# Interface edits in a nanobody designed against excisionase

The target was an excisionase from Comamonadaceae, and both chains were numbered sequentially, without an antibody scheme.

Target sequence: MKHTVTPKASTGTTVQPSIEPEWVLAAKYHELTGVTPTAVHQRRKEGKWLDGTHCAVINRRLYVNVRKADEWIRNQISQRQRAF

Starting nanobody: EVQLVESGGGLVQPGGSLTLSCAASGFTFSHNVMAWYRQAPGKKRELVAGILTTGLTFYMDSVKGRFTISRDNAKNSVYLQMNSLRAEDTAVYYCARLDVGDPSGSIEVDSWGQGTLVTVSS

A model of the two together, with the target as the first chain:
């Protein structure tokens, strides 16, 4: 099996069999990952994180989709490989 | 003070296996994305595998299916199990901490270990 940017290269998602909550408040996301709500807002403002995909504002609260955020982070790390 | 200390490198024959370890200190380990990079003689340092704070793992194509990254947050350690080793896997392997919280969205290696040499030779 050949591997490129997650091609055949796929993400190492470890859990498939149950439905987990994928949307968490930005403050909870910070507690889980260290990524601040300010960073989330900035990524959203710059168009790097898209409403309905990585984040959402519902009833004036900012939420993060953890799975989509992880996919984005992994992709960014892979793209930075070329800068070395 | 941030420290990353690799161990487990050595000489192994093609087809063999090695486990690399990286002991981390001086930071909140569980909040950090960790990765292994390698640098072969005359080559640029390249990403091998990474593990996110959520436990999601990812690998470069050349090692997928042969290498497994894991972490133990209780021991502040990250591991790289290397199986089916090939001559082209010969390199110095580096443990790295990635900064993924920068508000700009930039992702950079924040800290490097000293490296541990893996030589695959018949």

All structures and effects on binding were computed with a model, and none was measured.

## The CDR2 and CDR3 loops

The first step introduced L52D in CDR2 and G105S in CDR3. Binder L52 had rested against target D70, while binder G105 had only grazed target R43, K48 and W72. The pair was predicted to weaken binding greatly, and the starting design remained the baseline. The variant could not be placed reliably on the target. An aspartate beside target D70 may have been repelled, although the two edits could not be judged separately.

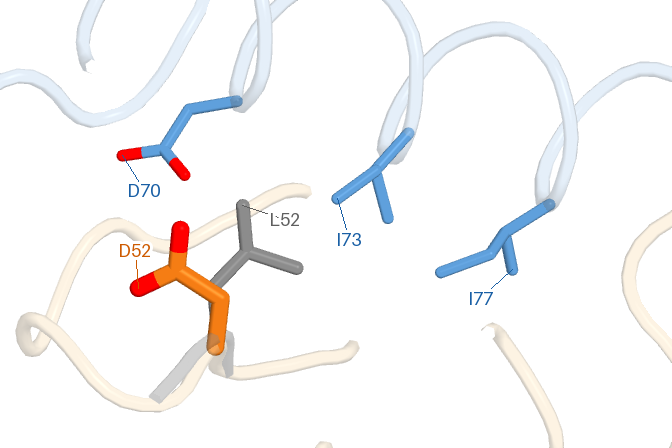
L52D overlaid on the baseline pose near target D70, I73 and I77, with the old side chain in gray, the new one in orange and target residues in blue. Here and below, any dashes link polar atoms that lie close in one sampled model; the text counts only contacts that most of the models share.

The second step combined G101D and I107V in CDR3. The glycine had lightly touched target V35, A39 and R43, and the isoleucine had packed against target I73, Q76 and I77. This variant was expected to be a stronger binder and became the baseline. Binder D101 lay against target T36 and hydrogen-bonded to it, including to its backbone, whereas the shorter valine lost target I73. The new hydrogen bonds, made where there had been no side chain, were the likelier source of the gain.

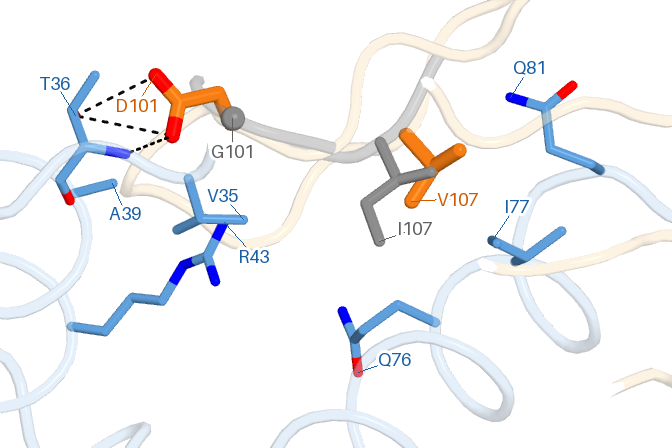
G101D and I107V with target V35, T36, A39, R43, Q76 and I77.

The third step made L98H and E108N. Binder L98 had leaned on target I77, and binder E108, initially salt-bridged to target R80, had no stable partner in this baseline. The result was superior by the score, and both edits were carried forward. The histidine kept the contact with target I77, the asparagine hydrogen-bonded to target R80, and binder V100 shifted from target I73 to V35. The added hydrogen bond or this repacking may have helped.

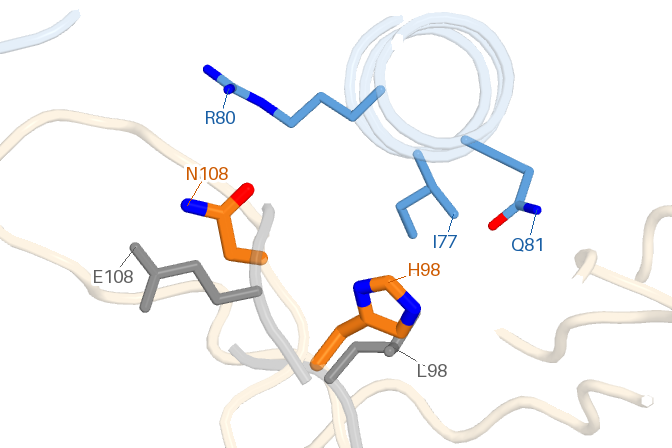
L98H and E108N beside target I77, R80 and Q81.

In the fourth step, P103L accompanied G105S. Binder P103 had brushed target Q42, and binder G105 still made only glancing contacts. A much weaker binder was expected, so the baseline stood. No dependable pose emerged to explain the loss. Removing the proline may have loosened CDR3, but the serine, shared with the first step, could also have been responsible.

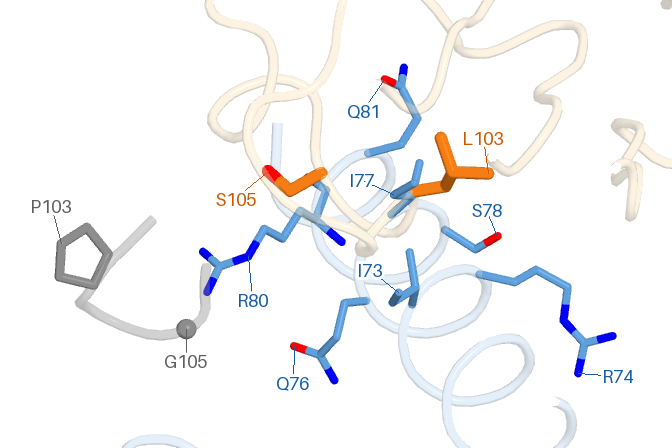
P103L and G105S overlaid on the baseline pose, with target helix residues including I73, I77 and R80.

## The surfaces around target D70 and V35

The fifth step paired L56R in CDR2 with V107I, a return to the starting residue. The leucine had scarcely reached target D70 and R74, and the valine had sat against target Q76 and I77. The edits were predicted to strengthen binding and entered the baseline. Binder R56 packed along target R67 and D70 and formed a salt bridge with the latter, while binder I107 added target W72. A long cationic side chain plausibly suited the acidic site, though the extra nonpolar contact may also have contributed.

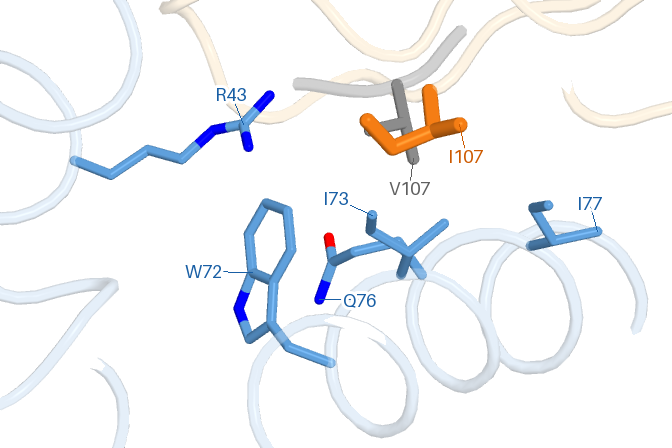
V107I among target R43, W72, I73, Q76 and I77.

The sixth step made a single edit, V100P. The valine had packed against target V35 and hydrogen-bonded through its backbone to target R43. The proline variant was superior by the score and was adopted as the baseline. Both interactions persisted, and elsewhere binder V33 gained contact with target I77, as did binder I107 with target I73. Because proline restricts the backbone, it may have held CDR3 in a shape that seated the nanobody more closely.

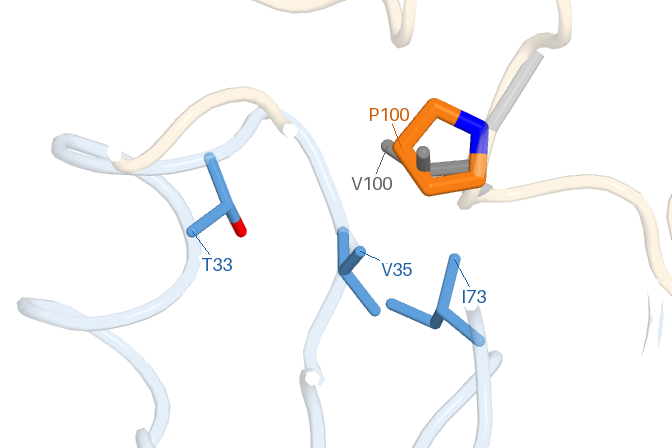
V100P next to target T33, V35 and I73.

The seventh step tested T54R with D101N. Binder T54 had touched and hydrogen-bonded to target D70, and binder D101 had engaged target V35 and T36. Binding was predicted to weaken sharply, and neither edit was kept. The asparagine reproduced the aspartate's contacts. Binder R54 reached target T33 and V66 and formed a salt bridge with D70, but binder R56 lost its own bridge to that residue, and binder H31 lost its hydrogen bond to the backbone of target E31. The bulky arginine probably disturbed its neighbours, although the loss of charge at binder position 101 could also have mattered.

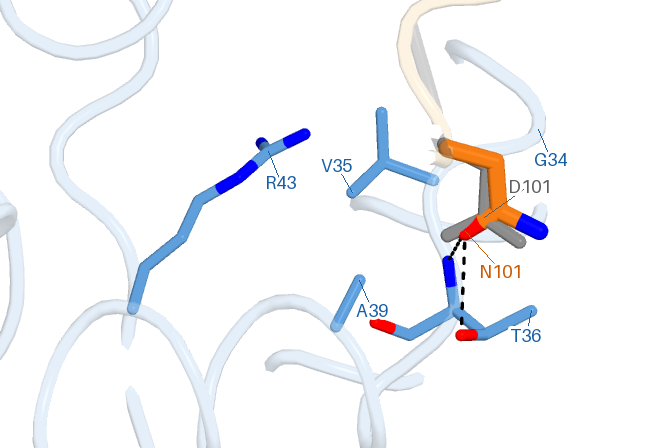
D101N with target G34, V35, T36, A39 and R43.

## The CDR3 flank and the CDR2 turn

The eighth step brought together D102N and N108E. The backbone of binder D102 had hydrogen-bonded to target R43, and binder N108 by then only skimmed target R80. Predicted binding was essentially unchanged, and the baseline was retained. The glutamate formed a salt bridge with target R80, while binder N102 lost the bond to target R43. The effects may have cancelled, or both may have been small.

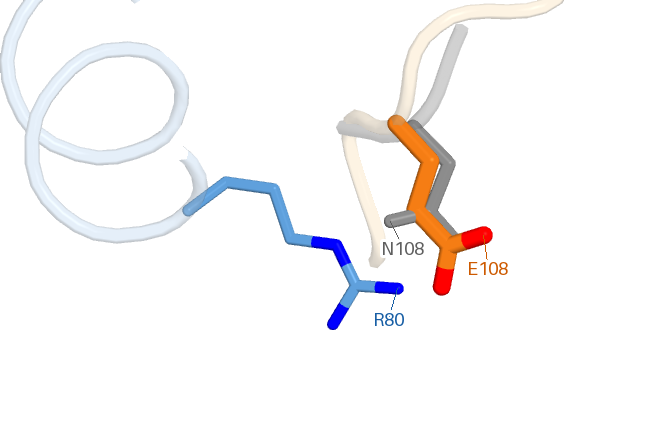
N108E opposite target R80.

The ninth step comprised T53H and G105Q. The threonine had rested on target T33, and the glycine had made slight contact with target K48 and Q76. The variant was far inferior by the score and was set aside. The histidine still met target T33 and the glutamine packed against target K48, so the contacts did not explain the decline.

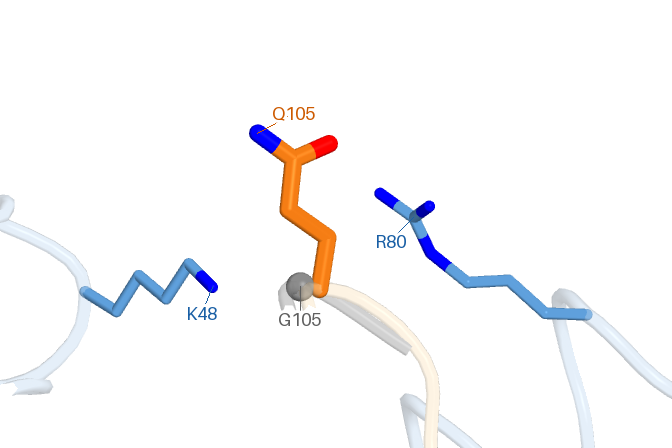
G105Q near target K48 and R80.

The tenth step, G55A with S106N, altered two binder residues that had lacked any persistent contact. The variant was expected to bind about as well as the baseline, which stayed in place. The alanine found no partner and the asparagine only grazed target R80, suggesting that both positions were peripheral.

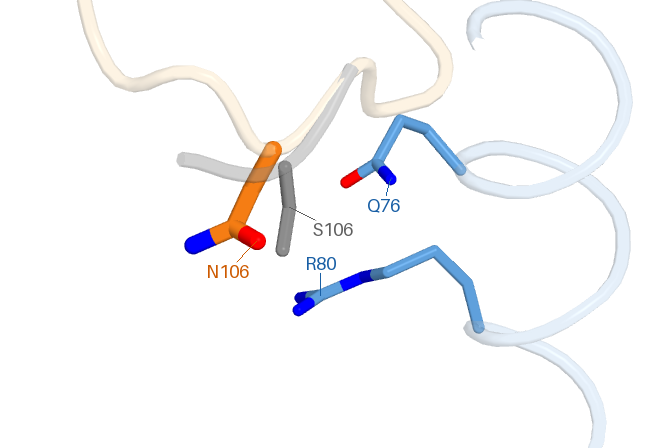
S106N with target Q76 and R80.

The eleventh step applied G105R and N108D. The glycine had been marginally in contact with target K48 and Q76, and the asparagine with target R80. The pair was comparable to the baseline by the score and was not adopted. The arginine lay near the like charge of target K48, and the aspartate had no lasting contact. Tolerance of so large a residue argued against a strict need for glycine at binder position 105.

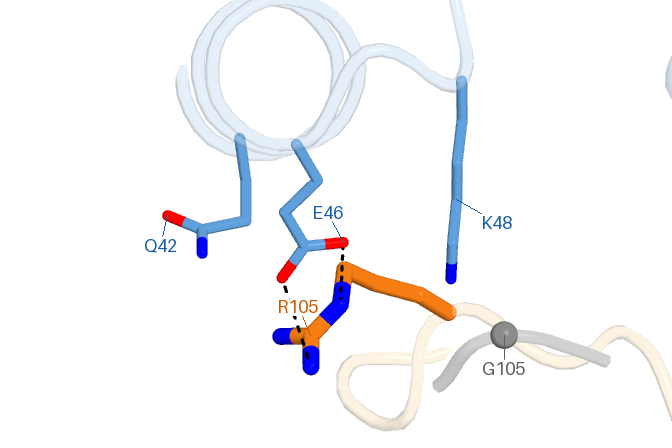
G105R alongside target Q42, E46 and K48.

In the twelfth step, G55P was joined by H98W. Binder G55 had no regular partner, whereas binder H98 had packed against target I77. The edits were predicted to weaken binding and were dropped. The proline made no stable contact, and the tryptophan spanned target I77 and R80. Binder residues 105 to 107 gained hydrogen bonds, but those from binder H31 to target E31 and from binder D102 to target R43 disappeared. The large ring may have shifted CDR3, or the proline may have strained CDR2.

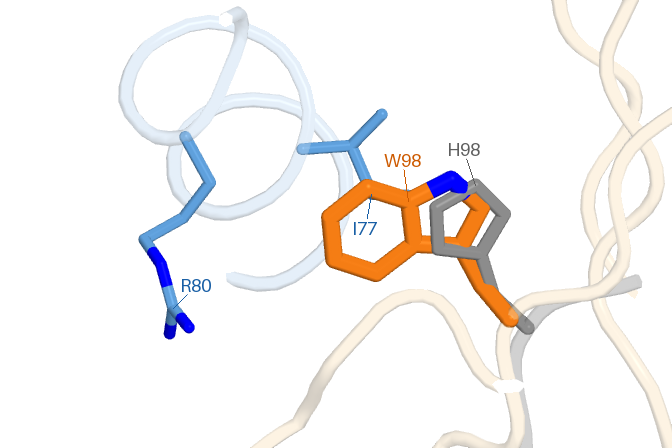
H98W beside target I77 and R80.

## CDR1 and the neighbouring loops

The thirteenth step combined S30W in CDR1 with T54K. The serine had made no consistent contact, and the threonine had supplied a hydrogen bond to target D70. This variant was expected to be a far weaker binder, leaving the baseline unchanged. The tryptophan found no partner, and the lysine lay against target L32 and T33 instead of pairing with D70. Binder H31 lost its hold on target E31 and T33. As in the seventh step, a long cationic residue at binder position 54 appeared to disrupt nearby contacts.

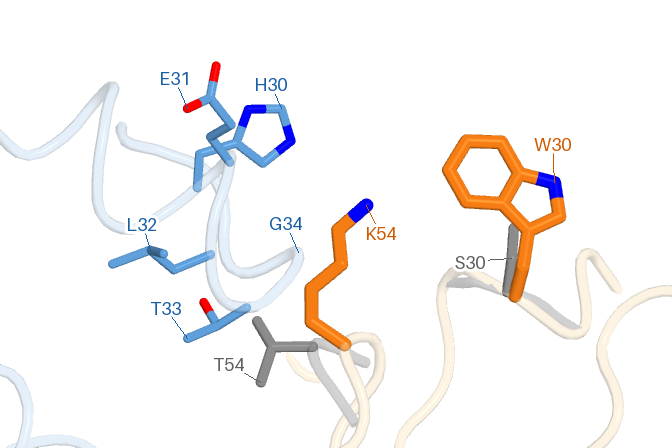
S30W and T54K with target H30 to G34, the baseline binder being overlaid on the variant's pose.

The fourteenth step examined H31V alone. The histidine had packed against target T33 and G34 and hydrogen-bonded to the backbone of target E31. The edit was inferior by the score and was not retained. Valine preserved the local packing but lost the hydrogen bond, and binder I107 slipped away from target I73. This site therefore seemed to favor a side chain capable of hydrogen bonding.

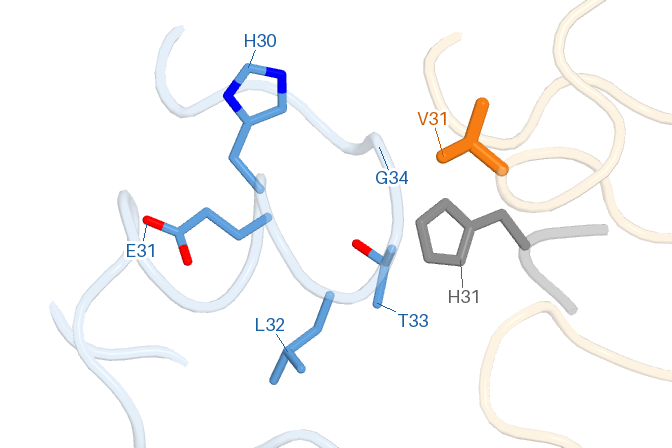
H31V against target H30, E31, L32, T33 and G34.

The fifteenth step made R56L and H98G. The arginine had formed salt bridges with target E20 and D70 and lain along R67, while the histidine had covered target I77. A large loss of binding was predicted, and the baseline was kept. The leucine only brushed target D70 and R74, and the glycine had no stable contact. Binder V33 also lost target I77, and binder I107 lost target W72 and Q76. Lost charge pairing and looser packing on the helix probably both contributed.

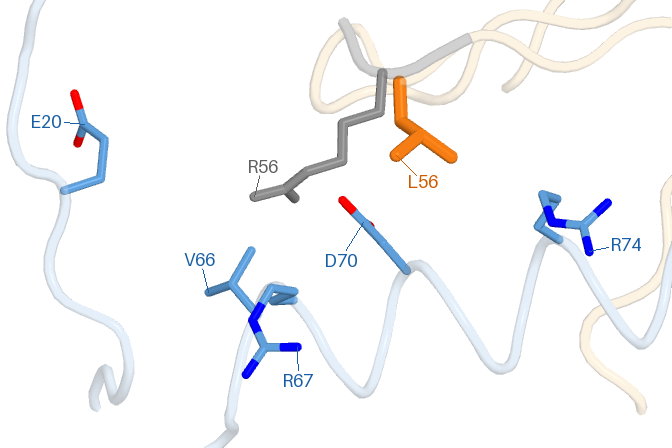
R56L with target E20, V66, R67, D70 and R74.

The sixteenth step introduced V33I, at a binder residue that had touched target I77. No appreciable change in binding was predicted, and valine stayed in the baseline. Isoleucine made the same contact, so its extra carbon was apparently accommodated without benefit.

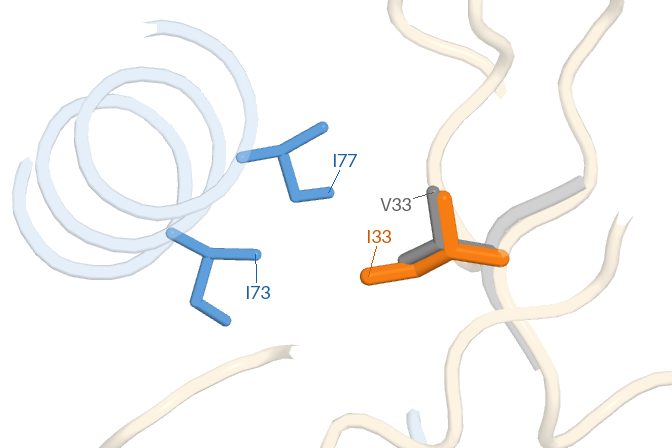
V33I near target I73 and I77.

The seventeenth step paired T54I with P100Y. The threonine had hydrogen-bonded to target D70, and the proline had rested on target V35 with its backbone bonded to target R43. The variant was markedly inferior by the score and was discarded. Isoleucine still touched target D70 but lacked a hydroxyl to bond with it. Tyrosine kept the backbone bond but lay on target G34, and the helix contacts gained with the proline vanished, as did the bond from binder D102 to target R43. Either edit could have caused the decline.

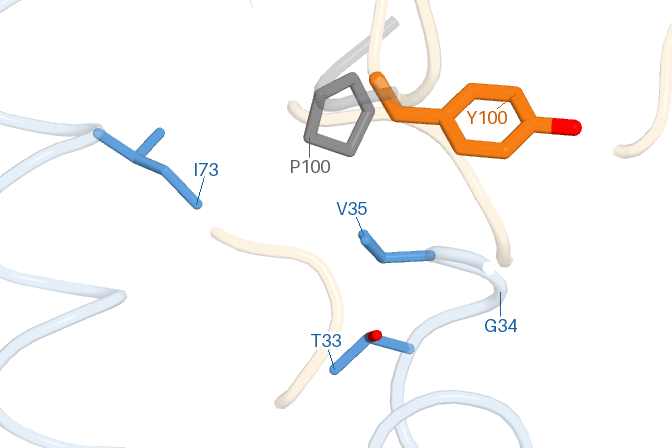
P100Y with target T33, G34, V35 and I73.

## The interface as a whole

The best design was the baseline established at the sixth step. It differed from the start by L56R, L98H, V100P, G101D and E108N, had a confidently modelled interface, and was expected to be a much stronger binder.

Final nanobody: EVQLVESGGGLVQPGGSLTLSCAASGFTFSHNVMAWYRQAPGKKRELVAGILTTGRTFYMDSVKGRFTISRDNAKNSVYLQMNSLRAEDTAVYYCARHDPDDPSGSINVDSWGQGTLVTVSS

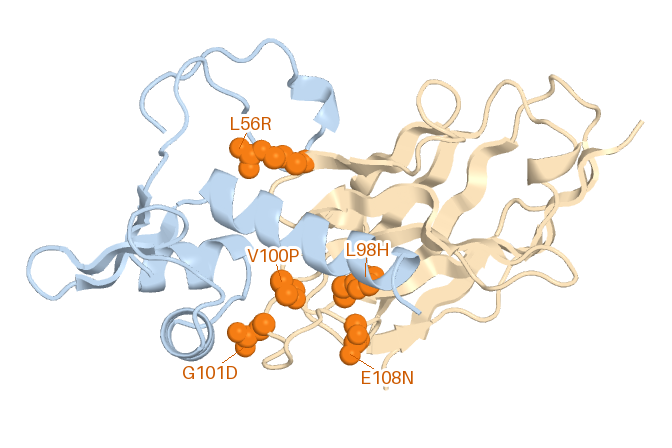
The final complex, with the target in pale blue, the binder in pale orange and the side chains that differ from the start as orange spheres.

The predictions favored a binder that held both the target helix running through D70 to Q81 and the target stretch from E31 to R43. On the helix, target I77 was surrounded by aliphatic or ring side chains from binder V33, F58, H98 and I107, the last also reaching target W72, I73 and Q76. Target D70 was best served by a leucine at binder position 52, a small hydrogen-bonding threonine at 54 and an arginine at 56 that also paired with target E20. Along the other stretch, the preferred binder residues were a hydrogen-bonding histidine at 31, a rigid proline at 100 against target V35, and an aspartate at 101 bonded to target T36.

Binder positions 33, 55, 102, 106 and 108 tolerated some change without predicted gain. The clearest edit to avoid was the removal of the hydrogen bond at binder position 31. With less certainty, because the edits came in pairs, the predictions also disfavored an acid at binder position 52, histidine at 53, a long cationic or purely nonpolar residue at 54, proline at 55, loss of the arginine at 56, glycine or tryptophan at 98, serine or glutamine at 105, and replacement of the prolines at 100 and 103.